User: This site mixes acidic, basic and greasy side chains across strands and loops. How does an antibody bury such a surface without stranding polar groups away from water?

Advisor: It has to replace the lost water with suitable partners while fitting closely against the nonpolar parts. The target here is a WYL domain-containing protein from Bacteria candidate phyla. Every structure and binding outcome we discuss comes from computation, not experiment.

User: The target sequence is: MGWHTEINTMFRLGKSDPTNDQLSVGKIFSTTKSNIRIYPVDIAIFLLAENWTVLGYCTIRRSEMKGSAMTLDVEVLSLFSKDESKMFTTRMKEALTITKEFPPQI

The starting antibody Fv is: VH: EVQLQQSGAELVRAGSSVKMSCKASGYTFTSSTMNWVKQRPGQGLEWIGYINLNNGDTKYNEKFKGKTTLTVDKSSSTAYMQLRSLTSEDSAVYFCARLGRTKLRNRVEYWGQGTTLTVSS VL: DISMTQGTSSLSARLGDRVTISCRASQDVRKSVNWYQQKPDGTVSLLIYYASSLASGVPSRFSGSGSGTDYSLTISTLEQEDIATYFCQQRWGFPQTFGGGTKLEIK

Here is the predicted structure of the unmutated complex.
């Protein structure tokens, strides 16, 4: 029998991460997550604002576990226009509602 | 090979406008964004802003927002920068630059050769 | 705006010397620092991104380091082709900003 693993296809910005105005294509920043999750390295994943707005695509360049926390290096790959962001946010929330990942107030 | 070819030097009168170009050519994996940078003689570099080559979205340094208009012609892969109400402070070399890749973890930036603008009174 | 200060505007060194160019940000820039080389002919190229990552095709004698507000570019063994002006750039804050440059000469 194989291993059951959860691969996170989204990265959501936290409070200490860049604000929407500070994001630019090619920006790299380091962040710490208190929850251990598997992020694919060098694979495009969705970039989400803290409020679940889909902002574009990013990738994880380095993932490091230290104790119960993770340190990630994140690179911004593309950023959506306002209209694109609205469309993707609507479609993403529909999908995440089905998977029960959204809304997070469980 | 990716090349960024910028338009030739410009000599223009104060108060007028100028429009310069930056054409991308070659095959590679590059970002959708074209950045613009100003360099005055004997001074450092200033970031002007960028334009998304696919959809035309722009972001400007507030210092340049009233001075500068960035546009793109998607069919020719050419970005344009227009400067208006020219003064001697606008005399500079202007570069376009674009983030690219040669491998998943490596990056390169492609820079045009620069366009020299001279504003005369 | 976040200012980037390169404390030395001009630097002379001998071939084979180890050279270090420093850059200080006015606030923590979270390692979002690039280093650029501008050759005498005006050609600009990226050397280092994200404080310490080497750009494609850049010789291994170049390295970057730093965190917080203090960053540096090191050339381990200076070569003739390294005559250029070197600029740091921060990409953490908006707008992105450059240092004033350090002109490197061979003595």
């Amino acid at each position: 029998m194989g291993w059951h693993t959860e691969i996170n296809t989204m990265f959501r910005l936290g409070k200490s991460d860049p604000t929407n105005d500070q994001l630019s294509v090619g920006k790299i920043f380091s962040t710490t997550k208190s929850n251990i999750r598997i992020y694919p390295v060098d694979i495009a994943i969705f970039l989400l604002a803290e409020n679940w707005t889909v902002l574009g695509y990013c990738t994880i360049r380095r993932s490091e576990m230290k104790g119960s926390a993770m340190t990630l290096d994140v690179e911004v790959l593309s950023l959506f226009s306002k209209d694109e962001s609205k469309m993707f946010t609507t479609r993403m929330k529909e999908a995440l509602t089905i998977t029960k990942e959204f809304p997070p107030q469980i | 090979e990716v090349q960024l070819q910028q338009s030739g030097a410009e000599l223009v009168r104060a108060g007028s406008s100028v429009k310069m170009s930056c054409k991308a050519s070659g095959y590679t994996f590059t970002s959708s964004t074209m950045n613009w940078v100003k360099q005055r003689p004997g001074q450092g570099l200033e970031w002007i802003g960028y334009i998304n080559l696919n959809n035309g979205d722009t972001k400007y340094n507030e210092k340049f927002k009233g001075k500068t208009t960035l546009t793109v012609d998607k069919s020719s892969s050419t970005a344009y920068m227009q400067l208006r109400s020219l003064t001697s402070e606008d005399s500079a070399v202007y570069f376009c630059a674009r983030l690219g890749r040669t491998k998943l973890r490596n990056r390169v930036e492609y820079w045009g050769q620069g366009t020299t603008l001279t504003v005369s009174s | 705006d976040i200012s980037m200060t390169q404390g030395t505007s001009s630097l002379s060194a001998r071939l084979g010397d180890r050279v270090t160019i420093s850059c200080r940000a006015s606030q923590d820039v979270r390692k979002s620092v690039n280093w650029y080389q501008q050759k005498p002919d005006g050609t600009v190229s990226l050397l280092i991104y994200y404080a310490s990552s080497l750009a494609s095709g850049v010789p291994s004698r170049f390295s970057g380091s730093g965190s917080g507000t203090d960053y540096s570019l090191t050339i381990s063994t200076l070569e003739q082709e390294d005559i250029a002006t070197y600029f740091c750039q921060q990409r953490w804050g908006f707008p992105q900003t450059f240092g004033g440059g350090t002109k490197l000469e061979i003595k």

Advisor: HC and LC mark the antibody's heavy and light chains, and residues without a chain label belong to the target. Numbering is sequential along each chain. The starting design is the initial running best.

User: What is the expected binding outcome of HC L104W/R105K/R107Y with LC W92I?

Advisor: Probably greatly diminished binding. In the starting design, HC L104 rests against D42, HC R105 and R107 form salt bridges with D42 and E75, and LC W92 covers P18 and K27. The variant has no reliable pose, so the loss cannot be traced to one change.

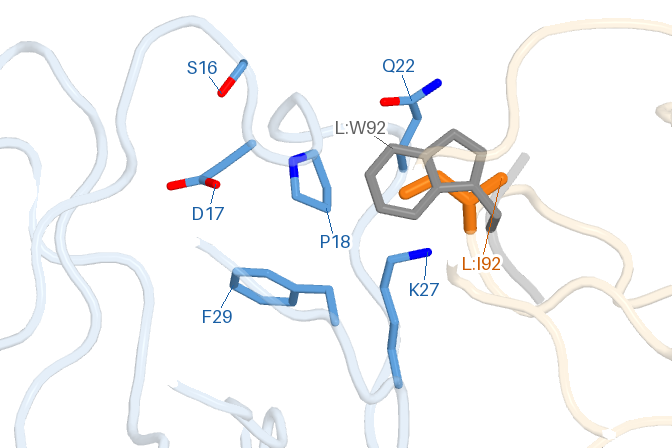
LC W92I near P18 and K27, with the old side chain gray, the new one orange and target residues blue. These views use one predicted model apiece and draw its polar contacts as dashes; the discussion ignores those that don't recur across predictions.

User: Rate HC Y50R/L104R/R107S as a modification.

Advisor: Very harmful, most likely. No dependable pose emerges. Serine cannot reproduce HC R107's charge pairing with E75, which may matter, but arginines also replace HC L104 beside D42 and HC Y50 near S24.

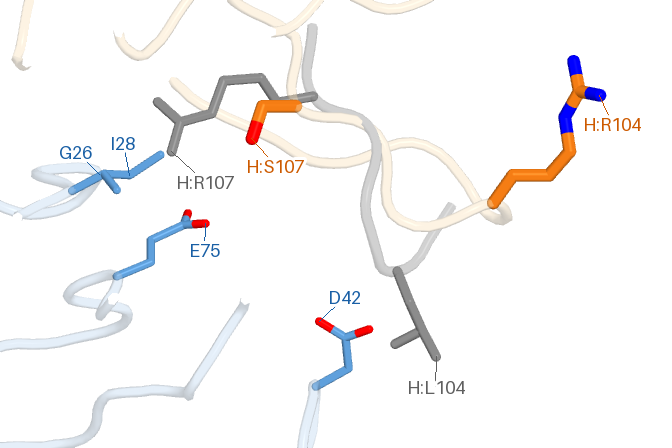
HC R107S/L104R laid onto the earlier pose, near G26, I28, D42 and E75.

User: Can you tell me whether HC N52L/K59R/R101Y makes a weaker or stronger binder?

Advisor: A weaker one, by prediction. HC R59 adds a hydrogen bond to the L23 backbone, while HC L52 loses a faint contact with L79. HC Y101 escapes repulsion from R61 and hydrogen-bonds to R61 and E75, but gives up the E75 salt bridge. HC R105's bridge to D42 also disappears, so lost charge pairing may outweigh the gains.

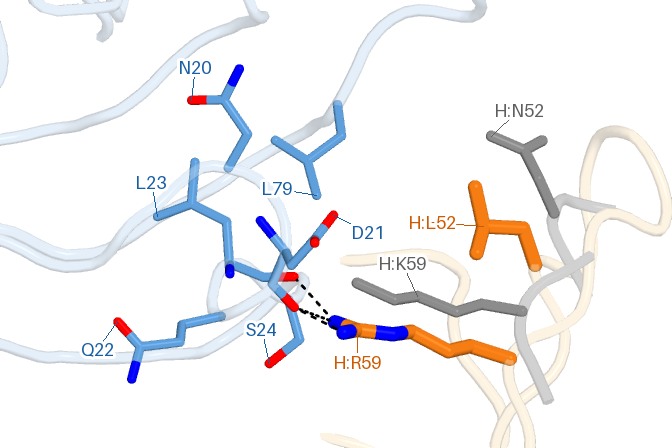
HC K59R/N52L near D21, L23 and L79.

User: Where does HC T33Y with LC S32V land relative to the running best?

Advisor: Far below it in predicted binding, with no trustworthy pose. HC T33 only grazes V25, and tyrosine may be too bulky there. Valine also lacks the hydroxyl that LC S32 offers the I28 backbone.

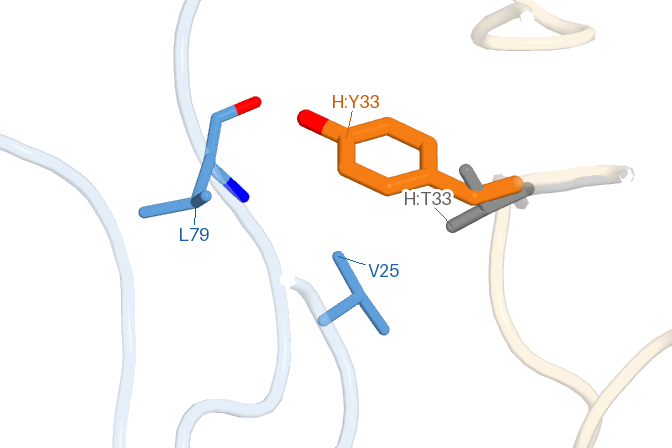
HC T33Y laid onto the earlier pose, near V25 and L79.

User: Is binding better after HC T33G/N55V with LC Q96E, or not?

Advisor: Better, the prediction says, and this becomes the running best. HC V55 packs against S81, which asparagine only brushed, as HC D57 lets go of it. HC G33 and LC E96 make marginal contacts, but HC Y50 now leans on S24 and hydrogen-bonds to the V25 backbone. Removing the threonine side chain may give it room, though the three changes share the credit.

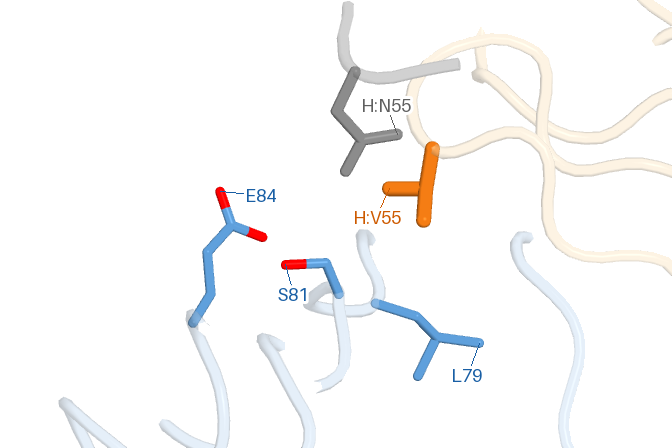
HC N55V near L79, S81 and E84.

User: I'm deciding whether to order HC V55N with LC R30Y/R91E/F94I. Does it bind better or worse than the running best?

Advisor: Much worse; predicted binding drops and the pose becomes uncertain. The changes remove HC V55's packing on S81, LC R30's salt bridge to D17 and LC F94's ring against D21, Q22 and L23. They also reverse the charge of LC R91, whose backbone binds K27. Any of these could contribute.

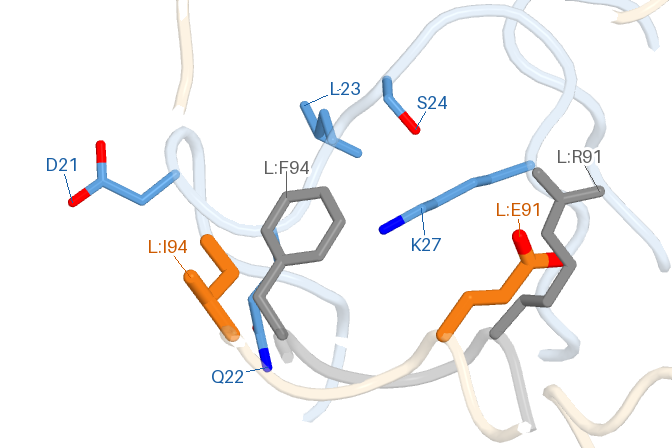
LC F94I/R91E near D21, Q22, L23, S24 and K27.

User: What should I expect from HC L99Y with LC R30A/S32K/G93D?

Advisor: Probably far weaker binding. HC Y99 gains packing on G26, LC K32 trades the I28 backbone bond for one to S30, and LC D93 makes only glancing contacts. Alanine, however, abandons LC R30's salt bridge to D17 and its bonds to the S16 and S30 backbones, plausibly the main cost.

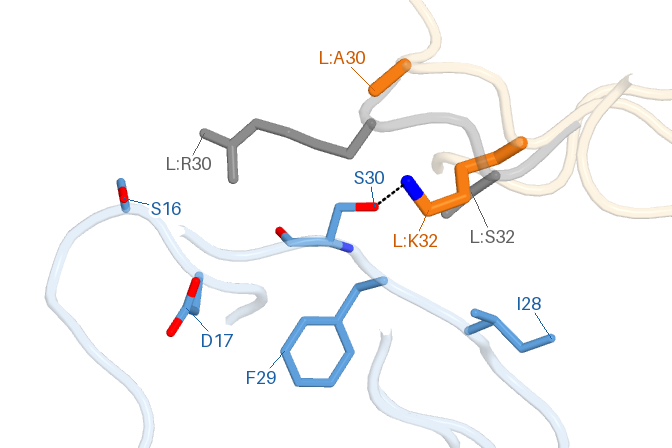
LC R30A/S32K near S16, D17, I28 and S30.

User: How would you rate HC K59R with LC R91K?

Advisor: Harmful, most likely. HC R59 extends lysine's hydrogen bonding from the D21 backbone to those of Q22 and L23, and LC K91 keeps the backbone bond to K27. Although HC L104 slips off R61, the contacts do not clearly explain the decline.

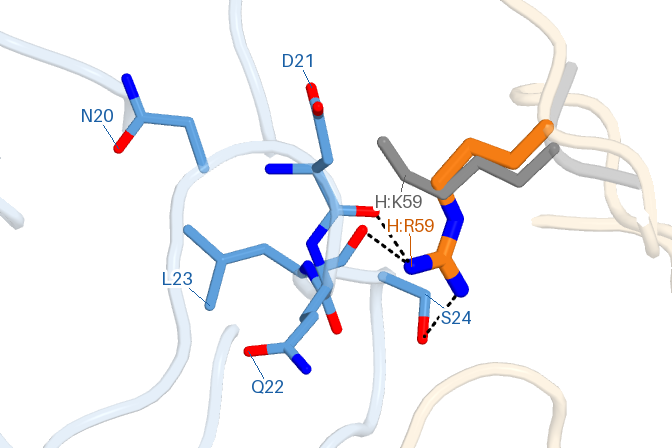
HC K59R near D21, Q22 and L23.

User: Would HC Y50F with LC R30Y make a weaker or stronger binder?

Advisor: A much weaker one, as modelled. HC F50 packs against V25 but has no hydroxyl to bond with its backbone. LC Y30 holds none of arginine's contacts with S16, D17 or S30. Both changes remove polar anchors, which probably explains the drop.

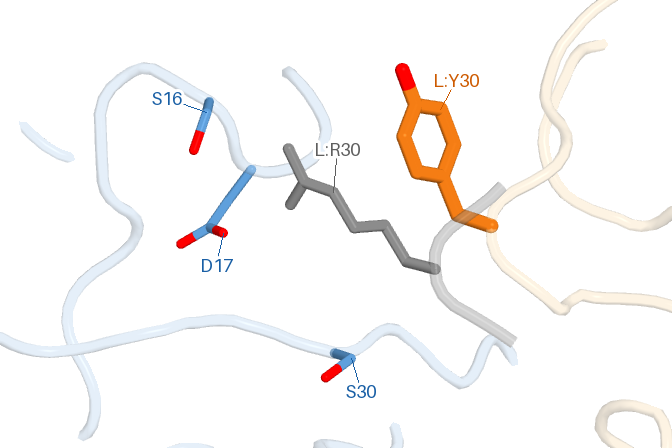
LC R30Y near S16, D17 and S30.

User: Where does HC K103S with LC G93K land?

Advisor: Above the running best in predicted binding, so both changes carry forward. LC K93 lies against Q22, which glycine did not reach, and HC S103 removes a positive charge from near R61. Their neighbors LC F94 and HC L104 gain backbone hydrogen bonds to Q22 and R61, respectively. Added packing, reduced repulsion or both could be responsible.

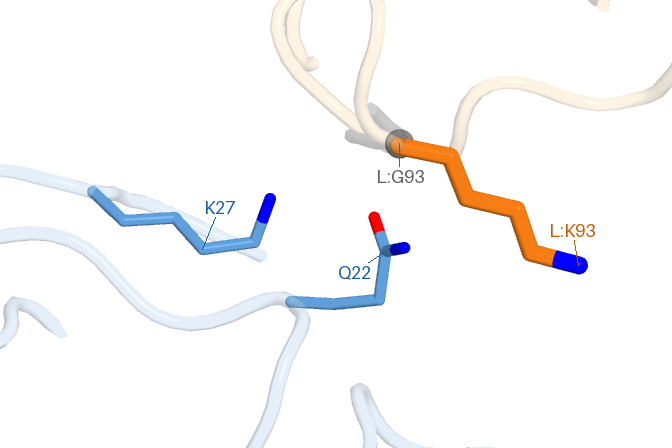
LC G93K near Q22 and K27.

User: Does HC S32M with LC S32V improve binding, or not?

Advisor: No, it is predicted to be worse. HC M32 only skims V25, as serine does, while LC V32 loses the I28 backbone bond without packing firmly in return. HC T102 gains bonds to R61, but HC R101 loses its E75 salt bridge. The uncompensated light-chain bond may be part of the cost.

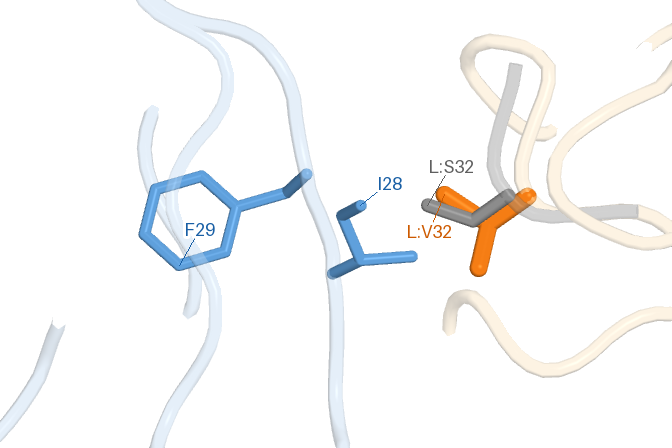
LC S32V near I28 and F29.

User: Suppose I order LC Y50W/E96L. Does it bind better or worse than the running best?

Advisor: Far worse, by prediction. LC W50 still contacts I28 and D73 but loses tyrosine's packing on F29 and its hydrogen bonds to S30 and D73. The larger ring may fit poorly. LC L96 also loses a faint touch on S24, so tryptophan cannot take sole blame.

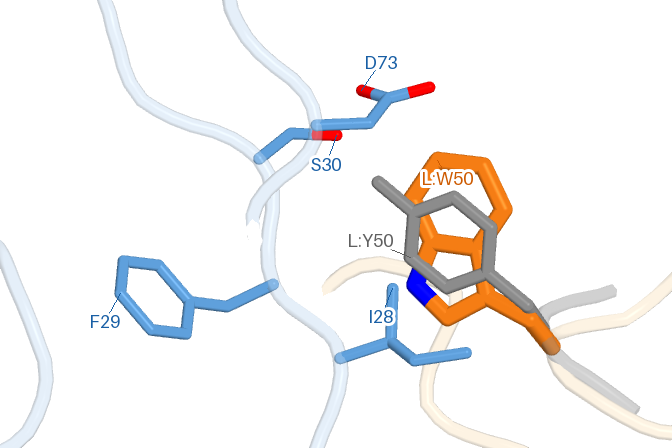
LC Y50W near I28, F29, S30 and D73.

User: What is the expected outcome of HC D57N/L104F/E109Y?

Advisor: Probably diminished binding. HC L104 nestles against D42, T59 and R61, whereas phenylalanine finds no stable contact, suggesting that a rigid ring suits this spot poorly. HC positions 57 and 109 contribute little direct contact before or after.

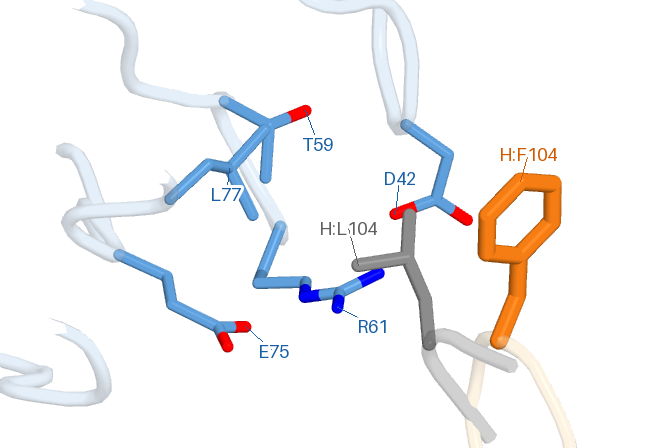
HC L104F near D42, T59 and R61.

User: Rate HC V108K with LC S32V/Y50L.

Advisor: Neutral, most likely, so the running best stays. LC L50 keeps tyrosine's packing on I28, F29 and D73 without its hydrogen bonds, and LC V32 swaps its backbone bond for packing on F29. HC K108 has no lasting target contact. Nonpolar fit seems to offset the lost polar bonds.

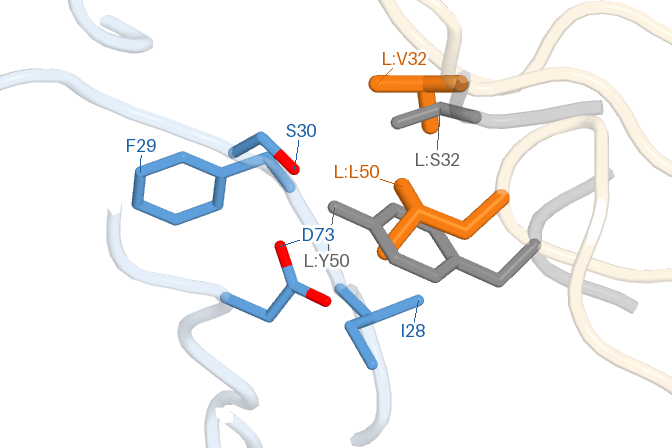
LC Y50L/S32V near I28, F29, S30 and D73.

User: Can you tell me whether HC S31D/Y50A/L99F with LC F94M binds more weakly or more strongly?

Advisor: Far more weakly, in the prediction. HC A50 loses tyrosine's hold on S24 and V25, and LC M94 touches only Q22, where phenylalanine spans D21 through S24. HC D31 and F99 add no firm contact. Losing both rings probably leaves this stretch poorly covered.

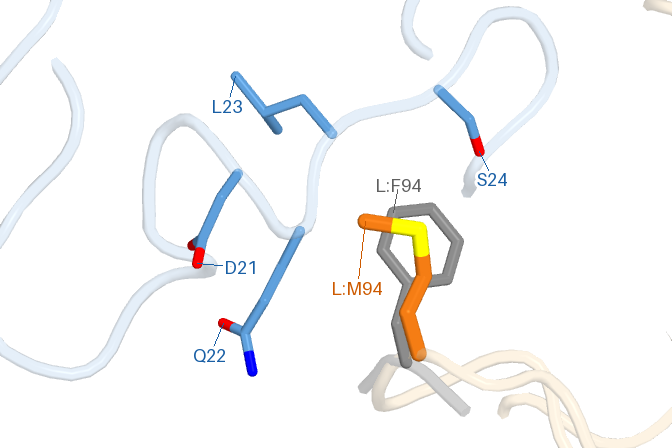
LC F94M near D21, Q22, L23 and S24.

User: Where does HC L104Q with LC K31Q/K93A/F94Y fall relative to the running best?

Advisor: Far below it, as computed. LC Q31 removes a positive charge near R62, but packing thins elsewhere. HC Q104 trades leucine's snug contacts for a bond to the R61 backbone, and LC A93 scarcely reaches Q22. LC Y94 hydrogen-bonds to S24 but leaves D21 and L23. The new polar bonds apparently cannot repay those losses.

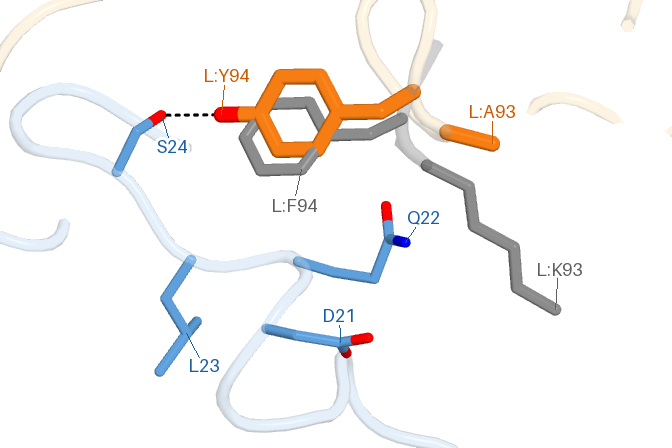
LC F94Y/K93A near D21, Q22, L23 and S24.

User: Is binding better after HC R107Y with LC Y50N/F94V, or not?

Advisor: No, it is expected to be much worse. HC Y107 still rests on I28 but forfeits the E75 salt bridge and the G26 backbone bond. LC N50 keeps a bond to D73 while leaving F29, and LC V94 retains only Q22. Each loss could contribute.

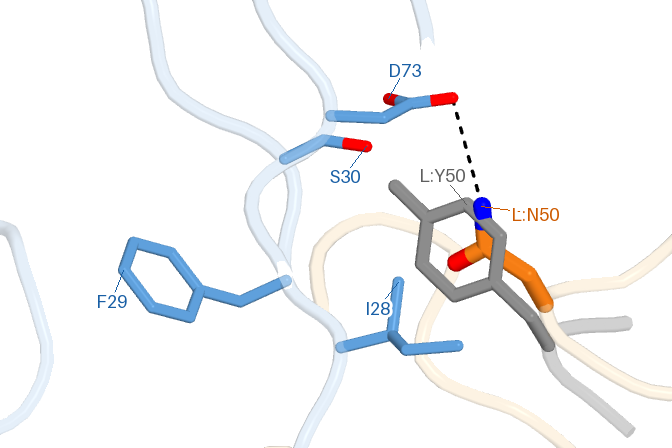
LC Y50N near I28, F29, S30 and D73.

User: I'm weighing an order of HC S32M/V108K with LC S32V/Y50L. Does it bind better or worse than the running best?

Advisor: Better; predicted binding improves, and all four changes are kept. LC V32 and L50 again trade hydrogen bonds for a nonpolar fit around F29, while HC K108 stays clear of the target. HC L99 gains packing on G26 and HC T102 bonds to R61, though HC R101's E75 salt bridge goes.

Only HC S32M separates this from the earlier neutral design, so methionine helps in this setting, despite the decline when it accompanies LC S32V alone. It merely grazes V25, so direct contact does not explain the benefit.

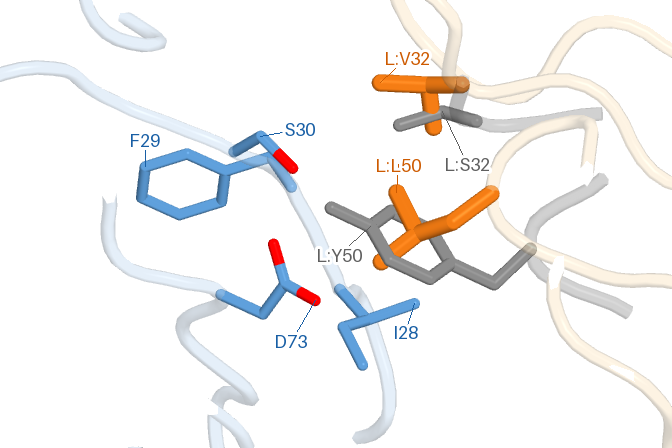
LC Y50L/S32V beside I28, F29, S30 and D73.

User: Which design is best overall?

Advisor: That one, with predicted binding far better than the start and a confidently modelled interface. It carries HC S32M/T33G/N55V/K103S/V108K and LC S32V/Y50L/G93K/Q96E.

Its sequence is: VH: EVQLQQSGAELVRAGSSVKMSCKASGYTFTSMGMNWVKQRPGQGLEWIGYINLNVGDTKYNEKFKGKTTLTVDKSSSTAYMQLRSLTSEDSAVYFCARLGRTSLRNRKEYWGQGTTLTVSS VL: DISMTQGTSSLSARLGDRVTISCRASQDVRKVVNWYQQKPDGTVSLLIYLASSLASGVPSRFSGSGSGTDYSLTISTLEQEDIATYFCQQRWKFPETFGGGTKLEIK

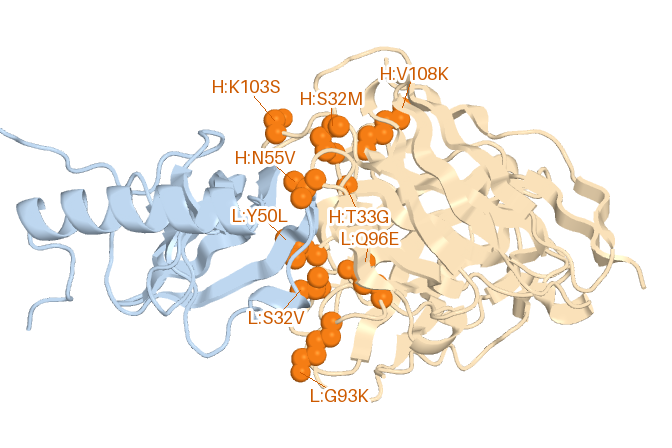
The final complex, with the target pale blue, the binder pale orange and changed side chains as orange spheres.

User: So what does this target want from a binder?

Advisor: The predictions favor arginines at LC 30 and HC 107, each pairing with an acid, D17 or E75, while bonding to target backbone. They favor HC Y50's ring and hydroxyl at S24 and V25, LC F94's ring across Q22 through S24, and leucine at HC 104 beside R61. LC R91 and W92 hold K27 through their backbones.

Around these anchors, they favor compact nonpolar side chains, with LC V32 and L50 together at F29 and HC V55 on S81, plus LC K93 against Q22. HC M32 helps only in the right combination.

Avoid replacing the anchors, putting larger rings at HC 33, HC 104 or LC 50, or assuming that extra hydrogen bonds, as with HC K59R, improve predicted binding. Because the changes come in groups, most of these single-position preferences remain inferences.